Reading a minibinder's interface with a nucleotidyl transferase domain

The target, from a polymerase nucleotidyl transferase domain-containing protein of unclassified Desulfobacteraceae: MNKDNILKILKSHLPFIRTRFYVKDIGIFGSFVRKEEHETSDIDILVDIEDGHHDLFNYLRLRYYLEELFDTKVDLVIKESVKSKIRERIFREVVYA

The starting minibinder, 63 residues long: MPREEMEFIVDMIRRFLERNADRAPEADVRELRSLLSQVDRADYEELKRLLPRMERIAERIMQ

Co-folded model of the target and the binder:
């Protein structure tokens, strides 16, 4: 699984992801974008959730859906939660589907 | 996972518990409250261990 394959899969499921999980945008960052991944690397995904829908089960269900889709552990990061020092690095690095 | 993201998830768990405590098994509510009380003093590694456990309890309450 590489960056281009992950993005292709996300793009193909994007209409469902948007409507089912209230997603405005979704992208990958971290080791897969930097091509530093290994066999057990988690997929780092940044998601922008519609205002008013930052509830626990929307987050958990989306994370589980993505893990099933990729058959790999997903570190799902909500864009609104990203503050301070790491924000600039993630936003510069992220590749949106 | 950054600590700030874990704290964001903890806040979602707090809101979930407030909405569901009166309908949930008393033992689950007590356990979840106990874990939540540990968060403010938890270092990164402690929070990393606490979070999955809190998520599992919340899922159990929801079912």

The site includes a target helix bearing L56, F57, Y59, L60 and R63, a strand from D75 to I78, and nearby residues such as H54, S81 and S84. The binder meets it with its opening loop and its first and third helices. Every structure and binding effect here is inferred by computation, and none has been measured.

Each variant changes the binder and is compared with the baseline, the best design so far. We begin with the starting sequence in that role.

True or false: the E59T variant and the baseline are expected to bind about equally?

Prediction: false, the variant binds better. In the third helix, binder E59 lies against target L60 and Y64 and hydrogen bonds to Y64. Threonine gives up that bond and only grazes target F57 and L60, while binder E4 trades a bond to target S84 for contact with K83. These contacts do not explain the gain, though removing a charge beside a nonpolar patch may help. E59T joins the baseline.

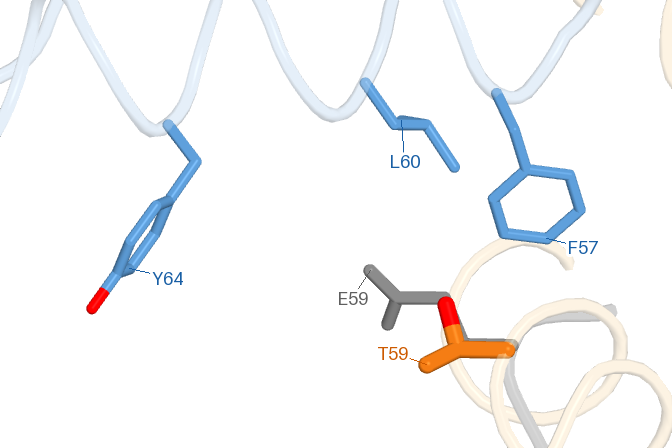
E59T, with the old side chain in gray, the new one in orange, and target F57, L60 and Y64 in blue. Dashes in these pictures mark polar contacts in a single prediction; the text follows the consensus of the predictions, so the two can differ.

What does E55Q do to complex formation?

Prediction: complex formation is disfavored. Binder E55, in the third helix, rests on target L60 and forms a salt bridge with R63. Glutamine has similar reach, keeps the packing and hydrogen bonds to that arginine, but it is neutral. The missing charge is the likely cost, and E55 stays.

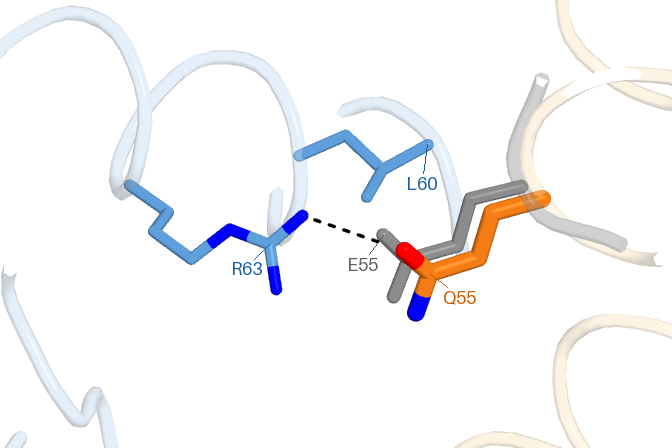
E55Q beside target L60 and R63.

Is E55D expected to strengthen the binder's hold on the target?

Prediction: no, binding gets much weaker. Aspartate keeps the negative charge but is one carbon shorter. The variant cannot be placed reliably on the target, so its contacts are unknown. Perhaps it takes glutamate's length to lie across target L60 and reach R63. The baseline stands.

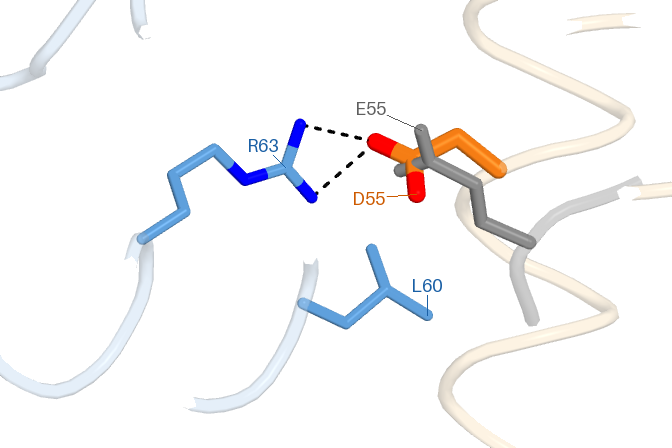
E55D, shown with target L60 and R63.

True or false: P2I leaves predicted binding about where it is?

Prediction: false, the variant binds far better. In the binder's opening loop, proline and isoleucine both touch target I86. Nearby, binder E4 leaves target K83 and hydrogen bonds to the side chain and backbone of S84. Binder E5 loses its bonds to target I78 and S81 and sits near the like-charged D75. A larger nonpolar side chain on a freer backbone may seat this end better despite those costs. P2I is carried forward.

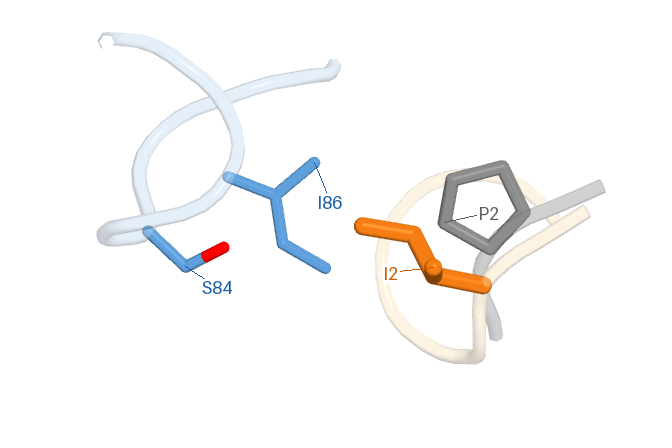
P2I with target S84 and I86.

How does complex formation respond to E5R?

Prediction: it is strongly disfavored. Binder E5, in the first helix, lies on target V77 near the acidic D75. Arginine keeps the packing, turns that repulsion into a salt bridge and hydrogen bonds to target Y59. However, it also approaches the positive target R63, and binder E4, F8 and M12 lose contact with target V82, E80 and H54, respectively. Its bulk and the new repulsion may outweigh the bridge, and we keep the baseline.

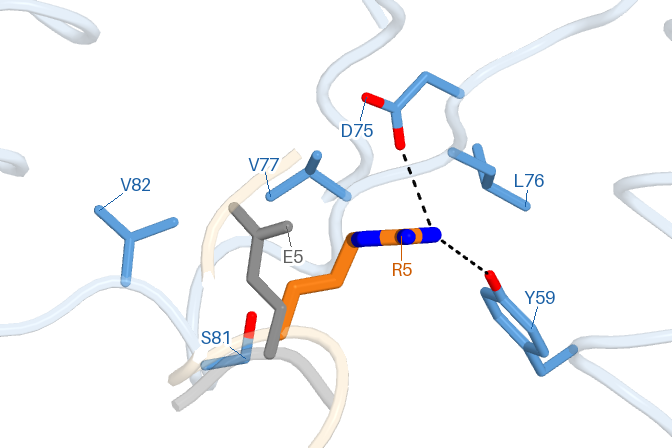
E5R among target Y59, D75, L76, V77, S81 and V82.

Should we expect a tighter hold from F8Y+I9R?

Prediction: no, binding weakens. Both positions are in the first helix. Binder Y8 keeps phenylalanine's contacts with target I78 and S81, loses E80 and gains a hydrogen bond to H54. Binder R9 lies on target Y59, as isoleucine does, but brings positive charge near R63. Binder M12 also loses target H54 and D55. Repulsion or lost packing could be responsible, but the changes are not separated here. The pair is set aside.

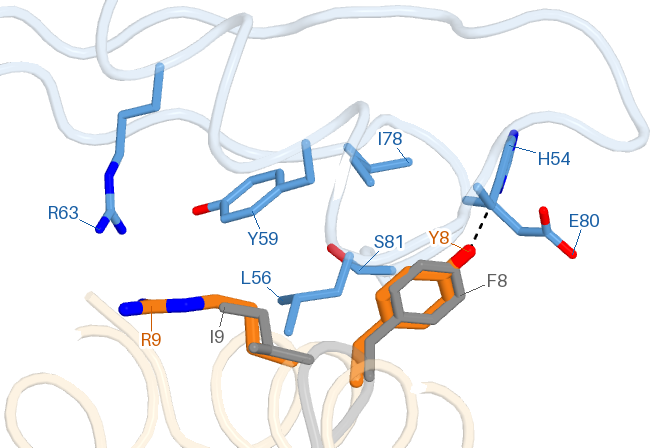
F8Y+I9R with target residues including H54, Y59, R63, I78 and S81.

True or false: the M12H variant matches the baseline in predicted binding?

Prediction: false, it binds far worse. From the first helix, binder M12 nestles among target H54, D55, L56, Y59 and I78. With histidine, no dependable model of the complex emerges. A rigid, polar ring probably cannot fill a space that suits flexible, nonpolar methionine. M12 stays.

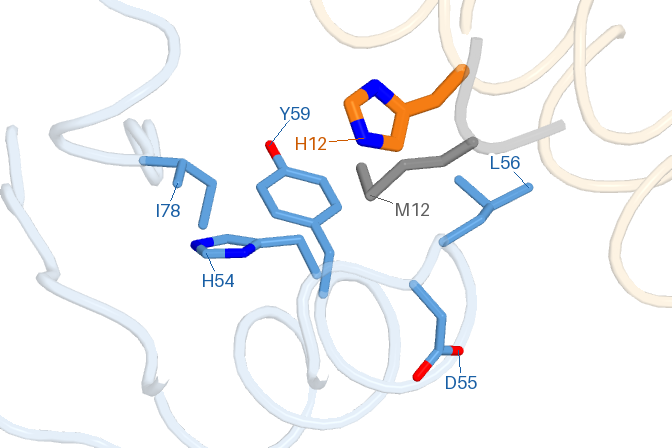
M12H with target H54, D55, L56, Y59 and I78.

What effect does I2L+F16H have on complex formation?

Prediction: the complex is less favored. Leucine in the opening loop still touches target I86, and histidine in the first helix still meets target L56 and F57, although binder A58 loses its contact with F57. Histidine may be too polar for that patch, or leucine's different branching may fit the loop less well. We cannot tell which, and neither change is kept.

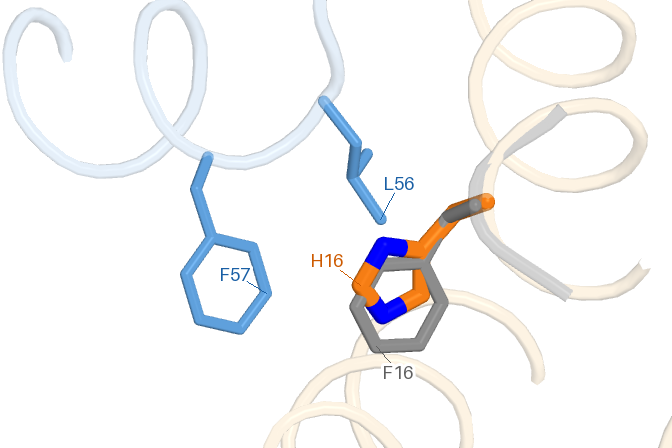
F16H against target L56 and F57.

Is E55V expected to strengthen binding?

Prediction: no, binding gets weaker. Valine preserves the contact with target L60 but offers nothing to R63. As with glutamine, packing apparently cannot make up for the salt bridge, so the baseline keeps E55.

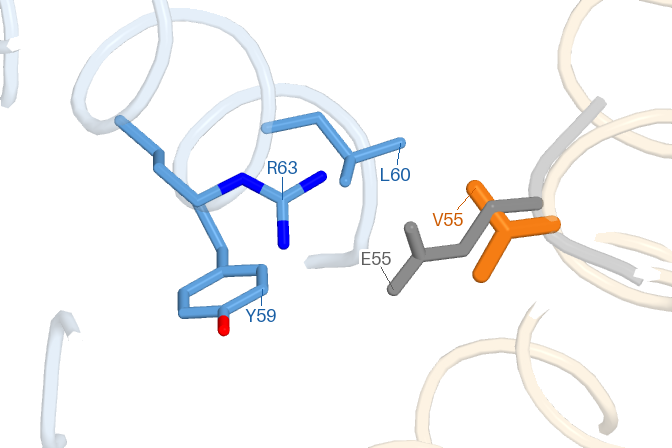
E55V near target Y59, L60 and R63.

True or false: E5N+F8Y and the baseline are expected to bind about equally?

Prediction: false, the variant binds better. Binder N5 removes the repulsion with target D75, stays on V77, and hydrogen bonds to S81 and the backbone of L76 and I78. Its neutral amide can both donate and accept, which suits an exposed strand. Binder Y8 again bonds to target H54 while resting on I78 and S81, and binder I2 gains contact with target V77. Neither change can claim the gain alone, and both enter the baseline.

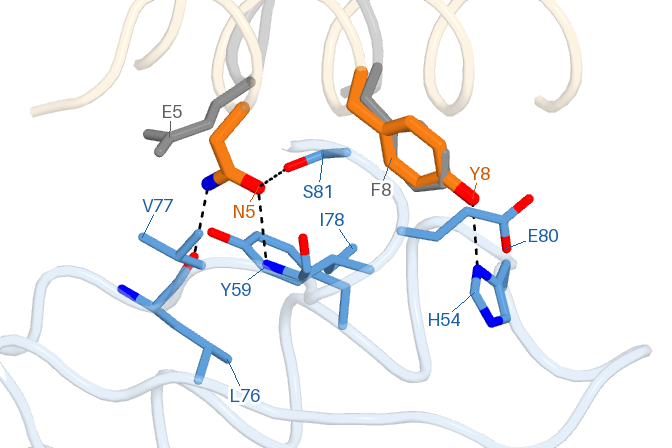
E5N+F8Y with target residues including H54, L76, V77, I78 and S81.

What happens to complex formation with I2L+E55R?

Prediction: it is disfavored. Binder position 2 shifts from target F29 and V77 to V77, I86 and I90. Binder R55 still lies on target L60, but now faces R63 with a like charge. Binder A58 and T59 lose target F57, while binder M62 gains target L56 and L60. Charge reversal is the likelier cause, given the other results at position 55, though leucine may contribute. The baseline is unchanged.

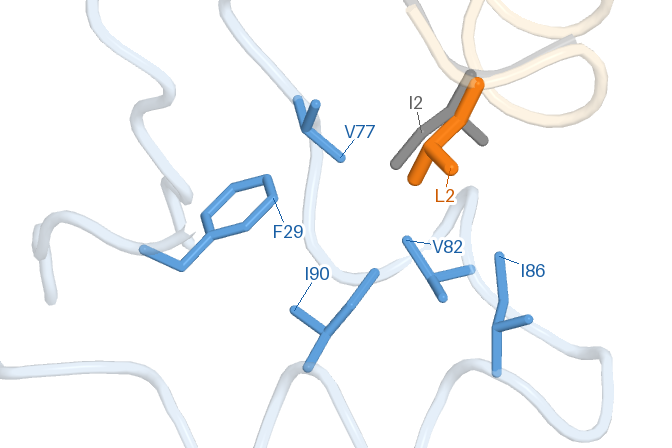
I2L among target F29, V77, V82, I86 and I90.

Does I13V tighten the binder's predicted grip?

Prediction: no, binding stays roughly where it is. In the first helix, the smaller valine still reaches target L56, and binder Y8 adds packing against target H54. Isoleucine's extra carbon seems to matter little, but with no gain, I13 remains.

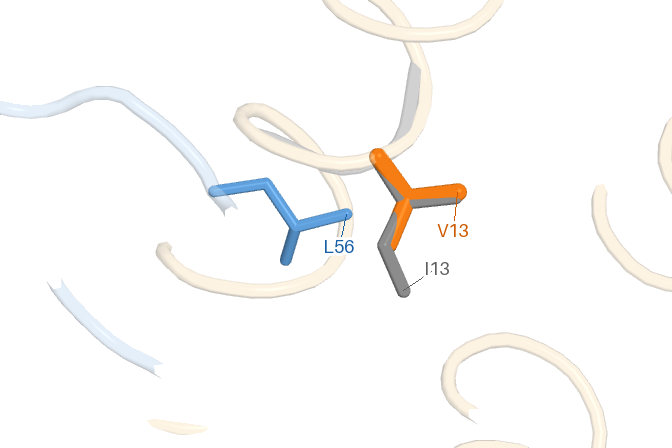
I13V beside target L56.

True or false: I9F makes little difference to predicted binding?

Prediction: false, the variant binds worse. Binder I9 touches target Y59, and phenylalanine extends to L56 and L60 as well. Yet binder I2 loses target V77, binder E4 loses its bond to the backbone of target K83, and binder Y8 switches its hydrogen bond from target H54 to E80. The larger ring may gain local contact by unsettling its neighbors. We keep I9.

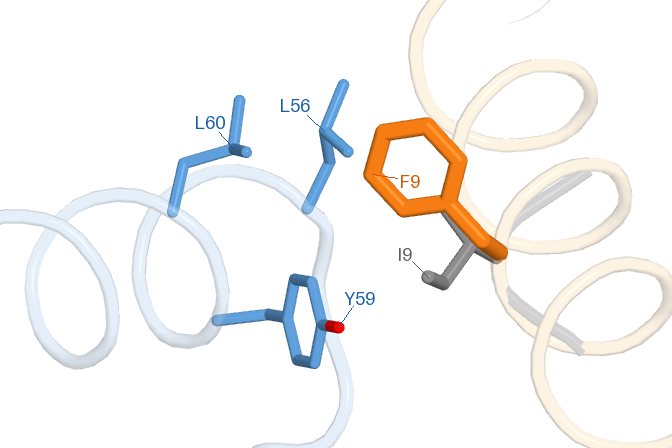
I9F against target L56, Y59 and L60.

How does N5G affect complex formation?

Prediction: it is essentially unaffected. Glycine gives up asparagine's hydrogen bonds and its packing on target V77, and only brushes S81. Meanwhile binder M1 settles against target D75 and L76, and binder Y8 gains a bond to target E80. These may compensate, or avoiding a charge at position 5 may matter more than the amide's bonds. N5 stays in the baseline.

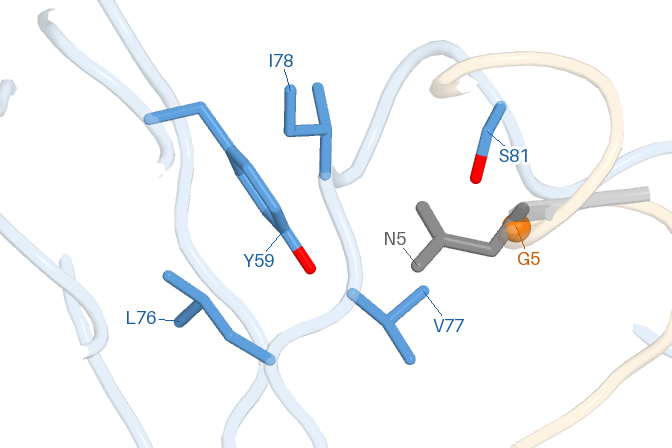
N5G with target Y59, L76, V77, I78 and S81.

Is I9R+I13A expected to hold the target more firmly?

Prediction: no, binding is about the same. Binder R9 again lies on target Y59 close to the positive R63, and binder A13 scarcely reaches target L56. Binder F16 and A58 lose target F57, and binder M1 loses its bond to target D75. In return, binder T59 bonds to target Y64 and binder M62 meets target L60. Gains may offset losses, so arginine at position 9 appears tolerable in some settings. Neither change is adopted.

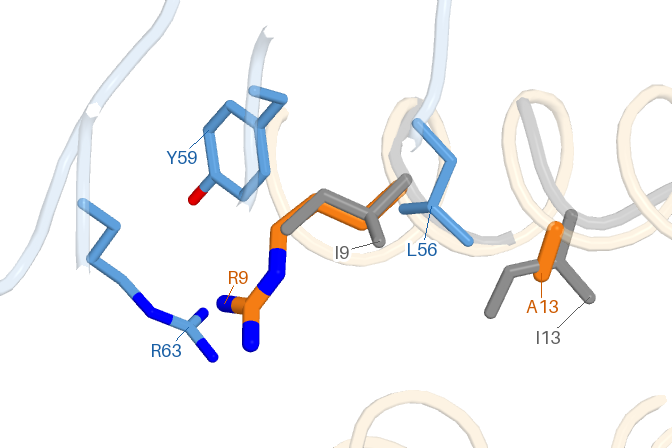
I9R+I13A near target L56, Y59 and R63.

True or false: the Y8L variant is expected to bind about as well as the baseline?

Prediction: false, it binds worse. Leucine keeps the contacts with target I78 and S81 but cannot hydrogen bond to H54, and a new contact between binder M1 and target D75 does not make up the difference. Tyrosine's hydroxyl, its ring or both probably matter, and Y8 stays.

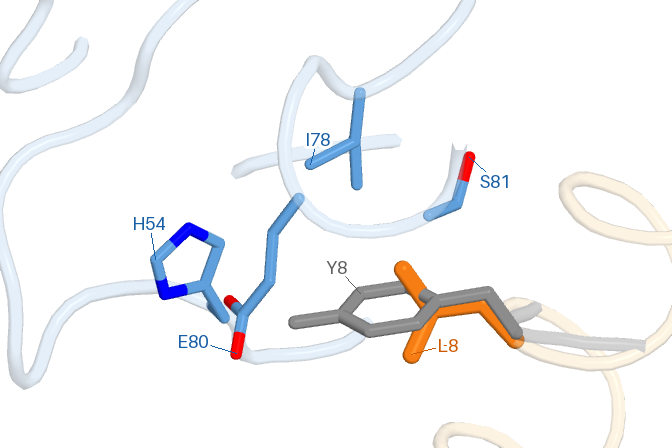
Y8L with target H54, I78, E80 and S81.

The best design overall carries P2I+E5N+F8Y+E59T. Its interface is modelled with confidence, and it is predicted to bind far better than the starting design.

Its sequence: MIRENMEYIVDMIRRFLERNADRAPEADVRELRSLLSQVDRADYEELKRLLPRMERIATRIMQ

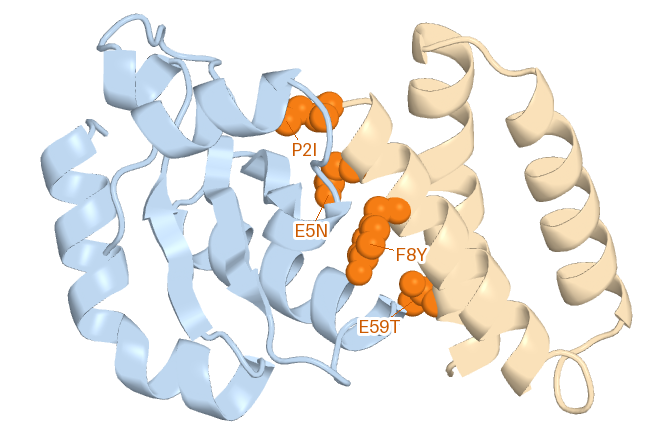
The whole final complex, with the target in pale blue, the binder in pale orange and the side chains of P2I+E5N+F8Y+E59T as orange spheres.

So what does this target want from a binder? At the center, the predictions favor flexible, nonpolar methionine at binder position 12, among target H54, L56, Y59 and I78. At binder position 55 they favor glutamate, which has both the charge and the reach for target R63. They also favor isoleucine over proline at binder position 2, and an uncharged position 5 along the target strand together with tyrosine at position 8, within bonding distance of target H54.

Against the target helix, the predictions favor isoleucine over phenylalanine at binder position 9 and threonine over glutamate at 59, while 13 tolerates a smaller side chain. Keeping binder F16 seems prudent, though it is changed only as part of a pair. They argue against histidine at binder position 12, arginine at 5, leucine at 8, and shortening or neutralizing the acid at 55. A new salt bridge or a broader contact does not ensure better predicted binding, so check what the rest of the interface gives up for it.